Engineer: What surface of the target does the binder cover?

Analyst: A largely helical face with adjoining loops, mixing hydrophobic and charged side chains, on a helix-turn-helix domain-containing protein from Bacillota. The binder is a nanobody. Every structure and every effect on binding here is predicted by computer, not measured.

Engineer: The target sequence is: MSYFGTIYADTELPSRAKAVYMYLRDRSDAEGKCWPGIKTIASDMKLSRSTVKRALHDLEQHGYLKKASRHRPNGSSTSNLYTVK

The starting nanobody is: QVQLQESGGGLVQPGGSLRLSCAASGRFSSTADYSWFRQAPGKEREFVAVAFWIGGFTFYADSVQGRFTVSRDDAKNTVYLQMNSLKPEDTAVYYCAIQEDVSPHSSVFYWGQGTQVTVSA

Backbone model:
């Protein structure tokens, strides 16, 4: 199955969502998991943080991505865990 | 109202190279994405490569990674696919496509007619 072919052909997603998905897939481990921060994604892709957030929301809403909060041992927040589908 | 014309296909021996071109004309967004797909006989059309306008990023199917290179020339509305180290399994009709957003939440594709690439001894 080609992950890129399936999402790229989806007409219910805009270009920003498709690009961010492919970025995340390239950085995911064998289980489809990755955890780049919003700022890192934005910097690497030369996108605004708001564009990245919208893209992540588009992907989650359409079932291409799952998001989970992560915390350090001291309870402070860190980057989200993303599971790309 | 968008027209796509592929060229550069042909017959080549295994290990050889070809360069495909696709010239786009008509009315479409200047921020559109260019891509290549292919379809072998009896198989579904599959993604090969994309050149996003956003960030200038390119992505490839695993089966062609490291062998194929997509590039775009926005001044000429043209996308290229450089195919190196060709294998018999690369034999297919290659299609150029443009994708553009039609709303904040949806997109549309325009497809070319295709060009045949045959890799055979």
């Amino acid at each position: 199955m080609s992950y890129f072919g399936t999402i790229y052909a989806d007409t219910e997603l805009p270009s920003r969502a498709k690009a961010v998905y492919m970025y995340l897939r390239d950085r995911s481990d064998a289980e489809g998991k990755c955890w780049p921060g919003i700022k890192t994604i934005a910097s690497d892709m030369k996108l605004s943080r708001s564009t990245v957030k919208r893209a992540l929301h588009d992907l989650e809403q359409h079932g291409y991505l799952k998001k989970a909060s992560r915390h350090r041992p001291n309870g402070s927040s860190t980057s989200n865990l993303y599971t790309v589908k | 109202q968008v027209q796509l014309q592929e060229s550069g296909g042909g017959l080549v021996q295994p290990g050889g190279s070809l360069r495909l071109s696709c010239a786009a004309s008509g009315r479409f967004s200047s921020t559109a994405d260019y891509s290549w797909f292919r379809q072998a006989p009896g198989k579904e059309r599959e993604f090969v490569a994309v050149a996003f306008w956003i960030g200038g990023f390119t992505f490839y199917a695993d089966s062609v990674q490291g062998r194929f290179t997509v590039s775009r020339d926005d001044a000429k509305n043209t996308v290229y696919l450089q195919m190196n180290s060709l294998k018999p399994e690369d034999t297919a009709v290659y299609y150029c496509a443009i994708q553009e957003d039609v709303s904040p939440h949806s997109s549309v594709f325009y497809w070319g007619q295709g060009t045949q690439v045959t890799v055979s001894a």

Analyst: Numbering runs sequentially along each chain, with no antibody scheme. Each round's mutations go into the parent, the best design so far, and are judged against it.

Engineer: Is binding gained or reduced with F52Y?

Analyst: Reduced, the prediction says. Phe52 in CDR2 lies against the target's Tyr8, Lys18, Ala19 and Met22. Tyrosine keeps only Ala19 and Met22, and contacts shift elsewhere too. The added hydroxyl probably suits this mostly nonpolar spot poorly, so the starting design remains the parent.

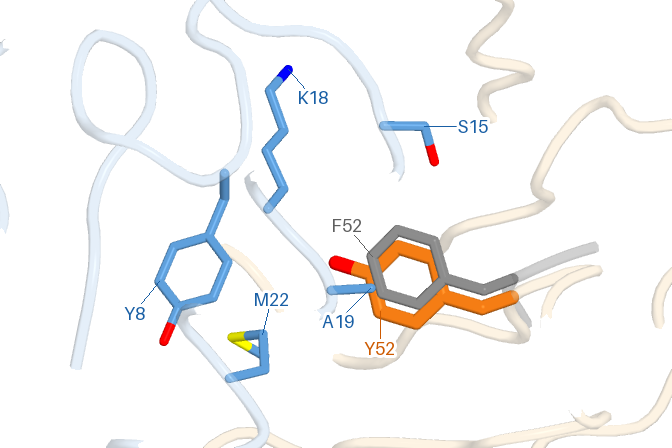
F52Y near target Tyr8, Lys18, Ala19 and Met22, with the old side chain gray, the new one orange and target residues blue. In every panel, a dashed line is a polar contact in that particular model; the text counts only contacts that most of the models share.

Engineer: Evaluate Q99L with H105T: better binder, worse binder, or equivalent?

Analyst: A better predicted binder, and the new parent. In CDR3, Leu99 gives up glutamine's hydrogen bond to target Lys18 but still rests against Tyr8 and Lys18. Thr105, like the histidine before it, only skims the target's loop from Thr11 to Pro14. Leucine may suit the aromatic ring and the lysine's hydrocarbon stem, but neither mutation can be credited alone.

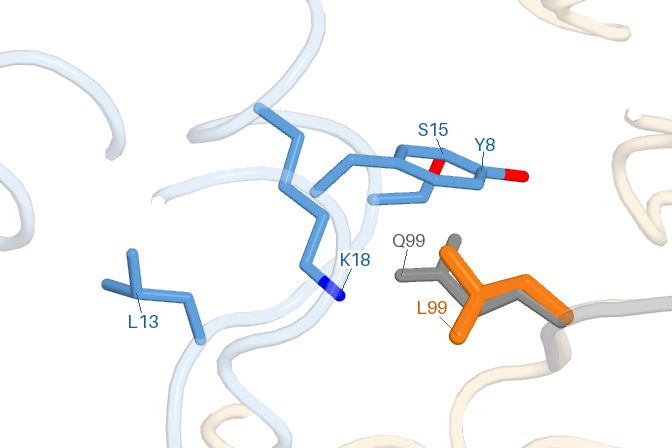
Q99L with target Tyr8, Leu13, Ser15 and Lys18.

Engineer: How would you describe the impact of S106A on binding?

Analyst: Negative, most likely. Ser106 in CDR3 only brushes that same target loop, and alanine does much the same while drawing away from Glu12. Such faint contacts don't explain the predicted drop. Serine stays.

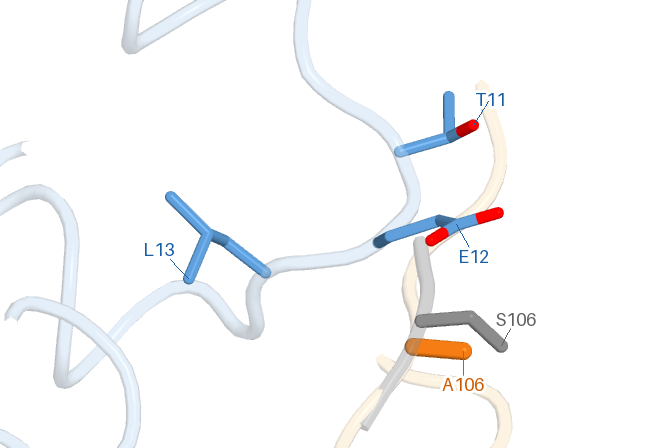
S106A beside target Thr11, Glu12 and Leu13.

Engineer: Does D33G gain binding or reduce it?

Analyst: It is predicted to reduce it. Asp33 in CDR1 hydrogen-bonds to target Ser15, whereas glycine has no side chain to offer and merely grazes Tyr8. The binder's Asp101 picks up a further bond to Ser15 but leaves Pro14, which apparently doesn't compensate. The parent keeps Asp33.

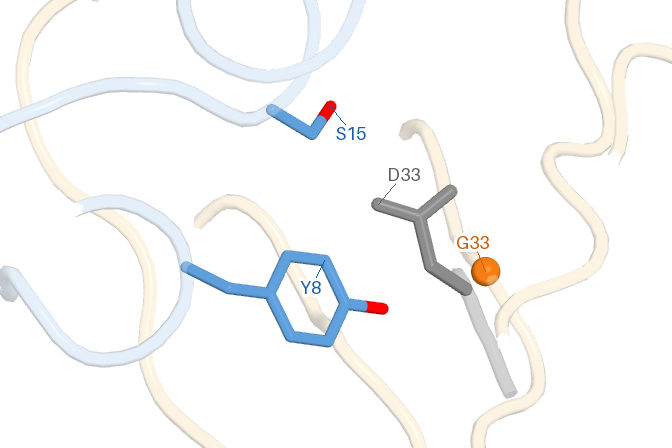
D33G with target Tyr8 and Ser15.

Engineer: Evaluate D33Y plus S35V: better, worse, or equivalent?

Analyst: A far worse binder in the model, so both are dropped. Tyr33 trades the Ser15 hydrogen bond for bonds to target Lys18 and the Tyr8 backbone. Nearby in CDR1, Val35 loses serine's hydrogen bond and close contact with Tyr8. The whole nanobody shifts, taking framework Phe37 off Tyr8 and Phe47 off Phe4 and Gly5. New hydrogen bonds need not mean a better fit overall.

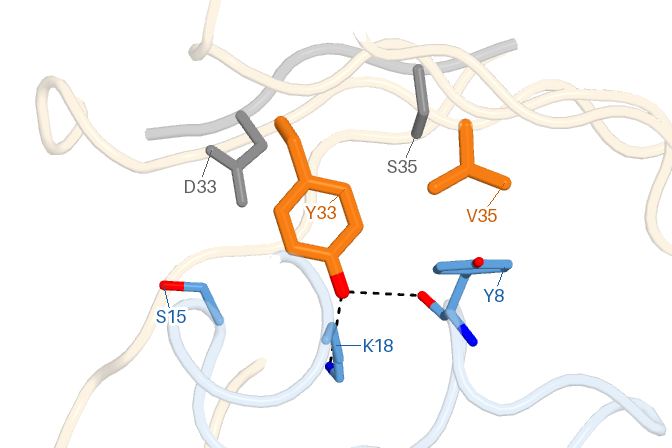
D33Y and S35V with target Tyr8, Ser15 and Lys18.

Engineer: What impact does F109I have on binding?

Analyst: Positive, by the prediction, and it joins the parent. Phe109 in CDR3 touches target Tyr8, Ala9 and Thr11, and isoleucine keeps Tyr8 and Ala9. Meanwhile the binder's Leu99 reaches Ser15, and its Phe47 exchanges Tyr8 for Met22. A smaller hydrophobic side chain may let its neighbours settle more comfortably.

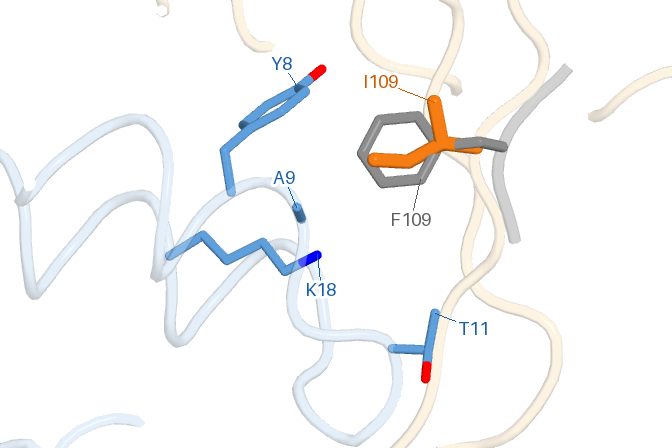
F109I with target Tyr8, Ala9, Thr11 and Lys18.

Engineer: With F57M, is binding gained or reduced?

Analyst: Gained, as modelled, so Met57 is carried forward. Phe57 in CDR2 leans on target Asp44 and Met45, while methionine holds Met45 alone. A flexible chain plausibly fits against Met45 better than a rigid ring, and a greasy contact with charged Asp44 may be worth little.

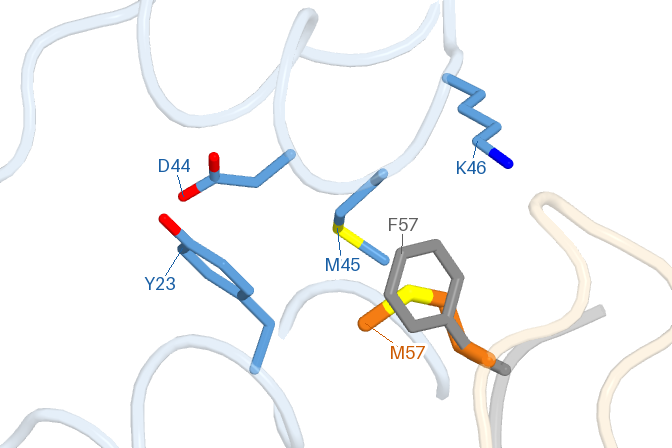
F57M with target Tyr23, Asp44, Met45 and Lys46.

Engineer: Evaluate F52H: is it better, worse, or equivalent?

Analyst: Far worse, according to the prediction. Like tyrosine, histidine keeps target Ala19 and Met22 but loses Tyr8 and Lys18. The binder's Trp53 finds a hydrogen bond to Ser15, while its Phe47 leaves Met22. Both replacements put polar atoms on the ring, suggesting that this site prefers plain hydrocarbon. Phe52 stays.

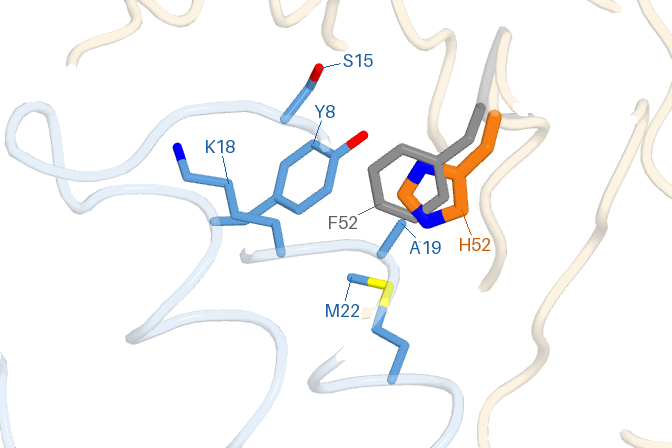
F52H among target Tyr8, Lys18, Ala19 and Met22.

Engineer: How would you describe the impact of D101H together with P104L?

Analyst: Strongly negative, most likely, and neither is kept. In the parent's CDR3, Asp101 touches target Pro14 and hydrogen-bonds to the Ser15 backbone, while the backbone of Pro104 bonds to Arg16. The model cannot place the variant reliably, so there are no new contacts to read. Losing the carboxylate, proline's stiffness, or both could be responsible.

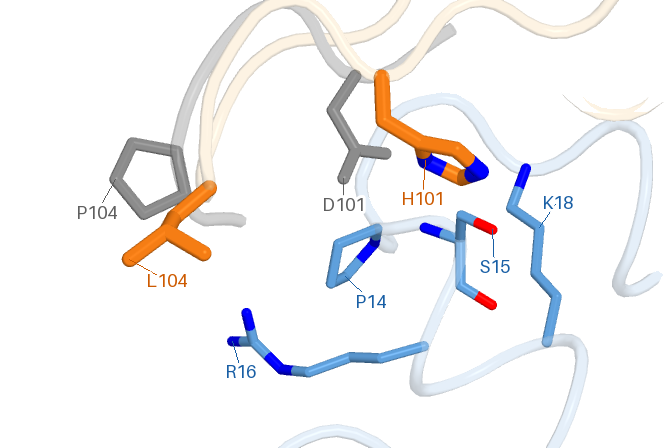
D101H and P104L, laid onto the earlier design's pose, with target Pro14, Ser15, Arg16 and Lys18.

Engineer: Is binding gained or reduced when S35T is paired with F59Y?

Analyst: Greatly reduced, in the prediction, leaving the parent as it is. Thr35 preserves serine's hydrogen bond and contact with target Tyr8. In CDR2, Tyr59 meets Met22, Tyr23 and Asp26 just as phenylalanine does. Only the binder's Phe47 loses a contact, with Gly5, which hardly explains so large a fall. Either mutation could be the cause.

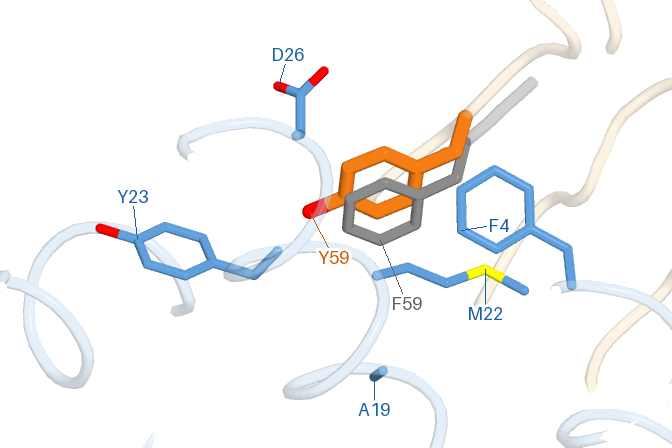
F59Y with target Phe4, Ala19, Met22, Tyr23 and Asp26.

Engineer: Evaluate M57I: better binder, worse binder, or equivalent?

Analyst: A worse predicted binder, so methionine stays. Both side chains touch target Met45, and the contacts alone don't separate them. Since methionine also outdoes phenylalanine here, my inference is that a slender, flexible chain fits best.

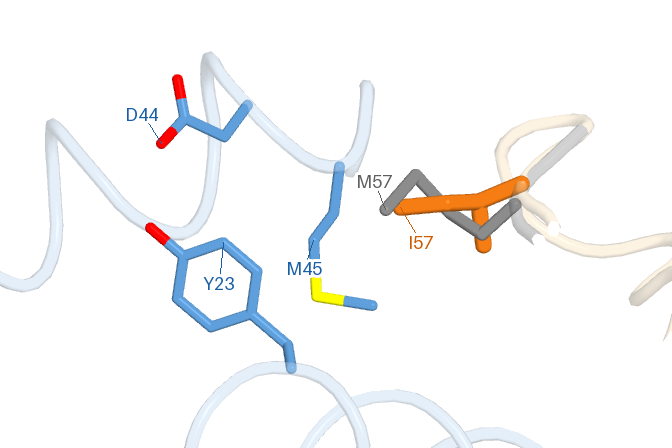
M57I near target Tyr23, Asp44 and Met45.

Engineer: What is the impact of S107G on binding?

Analyst: Very negative, the model indicates. Ser107 in CDR3 bonds backbone to backbone with target Thr11, and also hydrogen-bonds to Lys18 and the Leu13 backbone. Glycine retains only the Thr11 link. The binder's Pro104 also loses its bond to Arg16, and Leu99 slips off Ser15. The hydroxyl seems to anchor the loop, and the parent retains it.

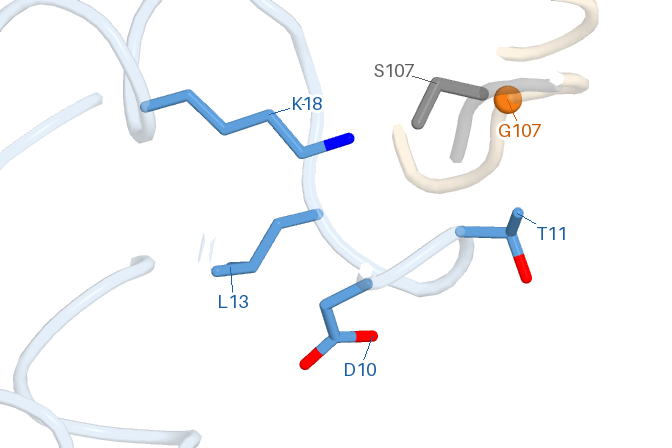
S107G with target Asp10, Thr11, Leu13 and Lys18.

Engineer: Do we gain or lose binding with D33R?

Analyst: The prediction is a heavy loss, and the mutation is discarded. Arginine replaces the aspartate that bonds to target Ser15, and no dependable binding arrangement emerges. A long, positive side chain is presumably unwelcome near the target's Arg16 and Lys18. Glycine also does worse than aspartate, so losing the original bond may contribute.

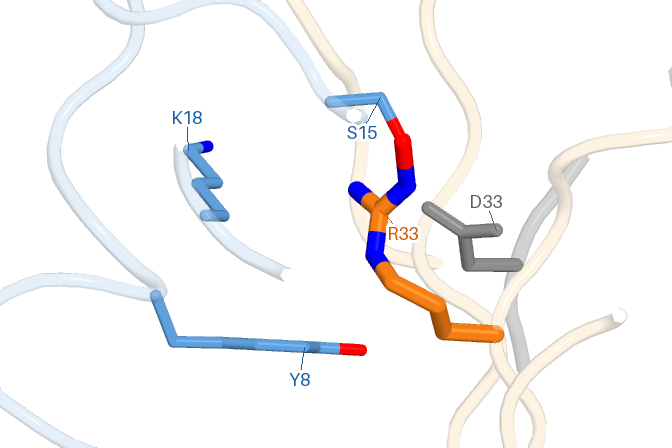
D33R with target Tyr8, Ser15 and Lys18.

Engineer: Evaluate D33N with S107D: better, worse, or equivalent?

Analyst: Far worse as computed, so the parent stands. The variant's position on the target is too uncertain to describe contacts. Asparagine removes the charge from the partner of target Ser15, while aspartate cannot donate a hydrogen bond to the Leu13 backbone as serine's hydroxyl can. Either change might unsettle the interface.

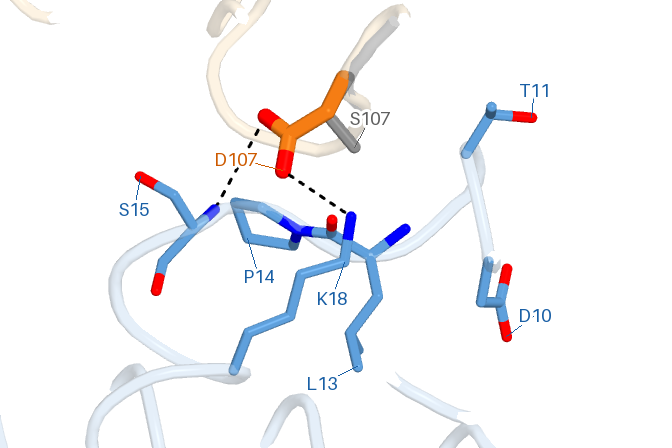
S107D with target Thr11, Leu13, Pro14, Ser15 and Lys18.

Engineer: How would you describe the impact of S35T combined with P104T?

Analyst: Sharply negative, most likely, and both are set aside. Thr35 still bonds to target Tyr8, and Thr104 keeps proline's backbone bond to Arg16. The binder's Phe47 loses Met22, but the contacts say little else. Both S35T pairings are predicted to fare badly, which casts suspicion on the extra methyl group, though it never appears alone.

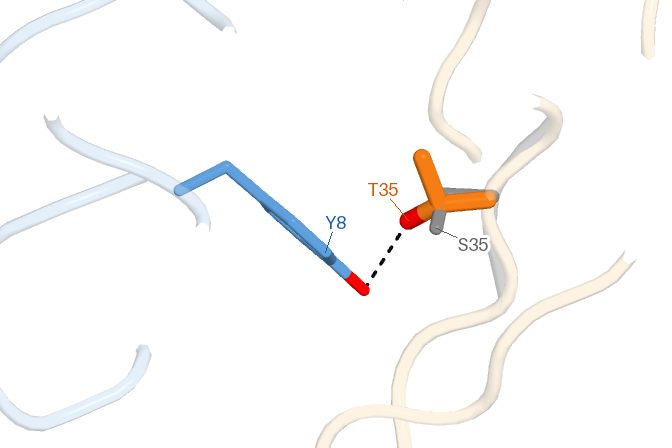
S35T next to target Tyr8.

Engineer: Is binding gained or reduced with L99I?

Analyst: Reduced by a wide margin, the model predicts. Leu99 spans target Tyr8, Ser15 and Lys18, but isoleucine reaches only Tyr8. The binder's Ile109 also comes away from Tyr8 and Ala9. Branching closer to the backbone probably puts the bulk in the wrong place. Leucine stays.

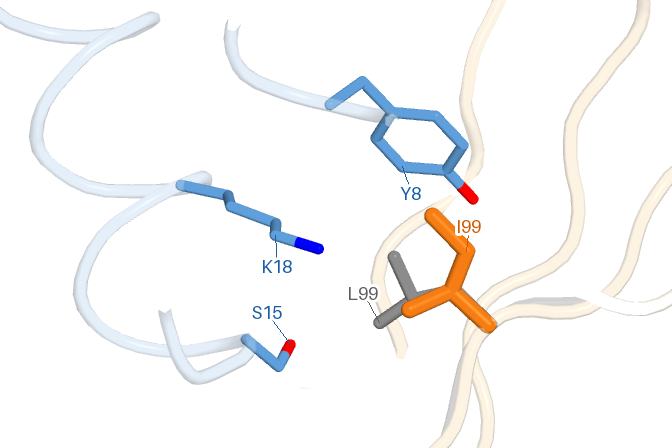
L99I with target Tyr8, Ser15 and Lys18.

Engineer: Evaluate L99F: better binder, worse binder, or equivalent?

Analyst: A much worse predicted binder, and it isn't adopted. Phenylalanine keeps target Tyr8 and Lys18 but misses Ser15, while the binder's Ile109 leaves Tyr8 and its Phe47 leaves Gly5. The ring may crowd its neighbours. Taken with isoleucine, this suggests that shape matters here as well as hydrophobicity.

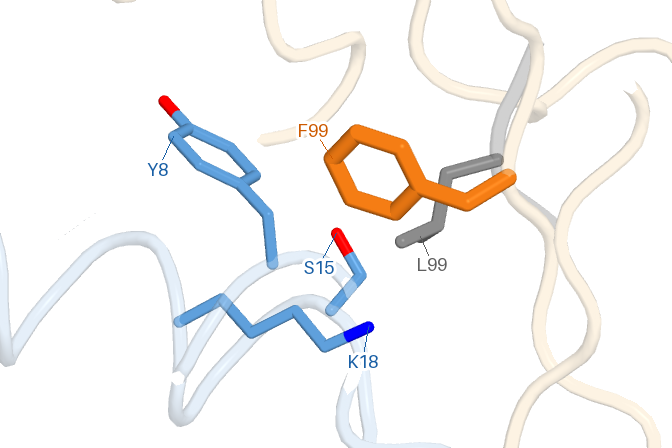
L99F with target Tyr8, Ser15 and Lys18.

Engineer: Which design is best overall?

Analyst: The one carrying F57M, Q99L, H105T and F109I. It has a confidently modelled interface and is predicted to bind far better than the start. Its sequence is: QVQLQESGGGLVQPGGSLRLSCAASGRFSSTADYSWFRQAPGKEREFVAVAFWIGGMTFYADSVQGRFTVSRDDAKNTVYLQMNSLKPEDTAVYYCAILEDVSPTSSVIYWGQGTQVTVSA

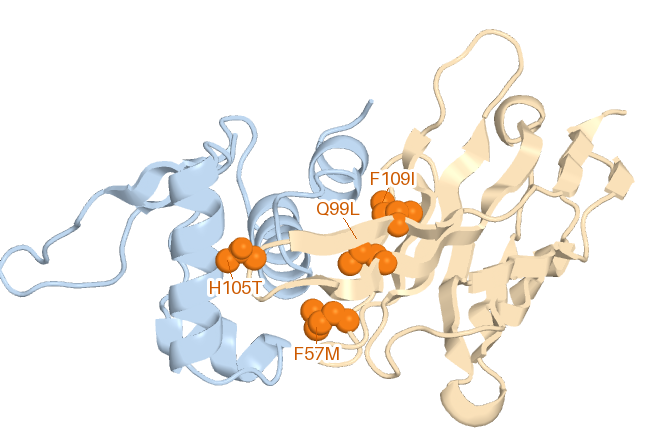
The whole final complex, with the target pale blue, the binder pale orange and side chains that differ from the start as orange spheres.

Engineer: So what does this target want from a binder?

Analyst: The predictions favor well-fitted hydrophobic cover over the target's Tyr8, Ala9, Ala19, Met22 and the stem of Lys18. On the binder, that means phenylalanine at 52, leucine at 99 and isoleucine at 109, with flexible methionine at 57 against target Met45. The binder's Phe37, Phe47, Val50, Ile54 and Phe59 extend that cover, though none is varied alone.

They also favor small polar partners along the target's stretch from Thr11 to Lys18, notably the binder's Asp33 and Ser107, with Ser106 retained alongside. Its Ser35, Asp101 and Pro104 look worth keeping too, on the weaker evidence of paired mutations.

They disfavor polar rings at binder position 52, glycine or arginine at 33, loss of the hydroxyl at 107, and isoleucine or phenylalanine at 57 or 99. Even chemically conservative swaps can be costly in this modelled interface.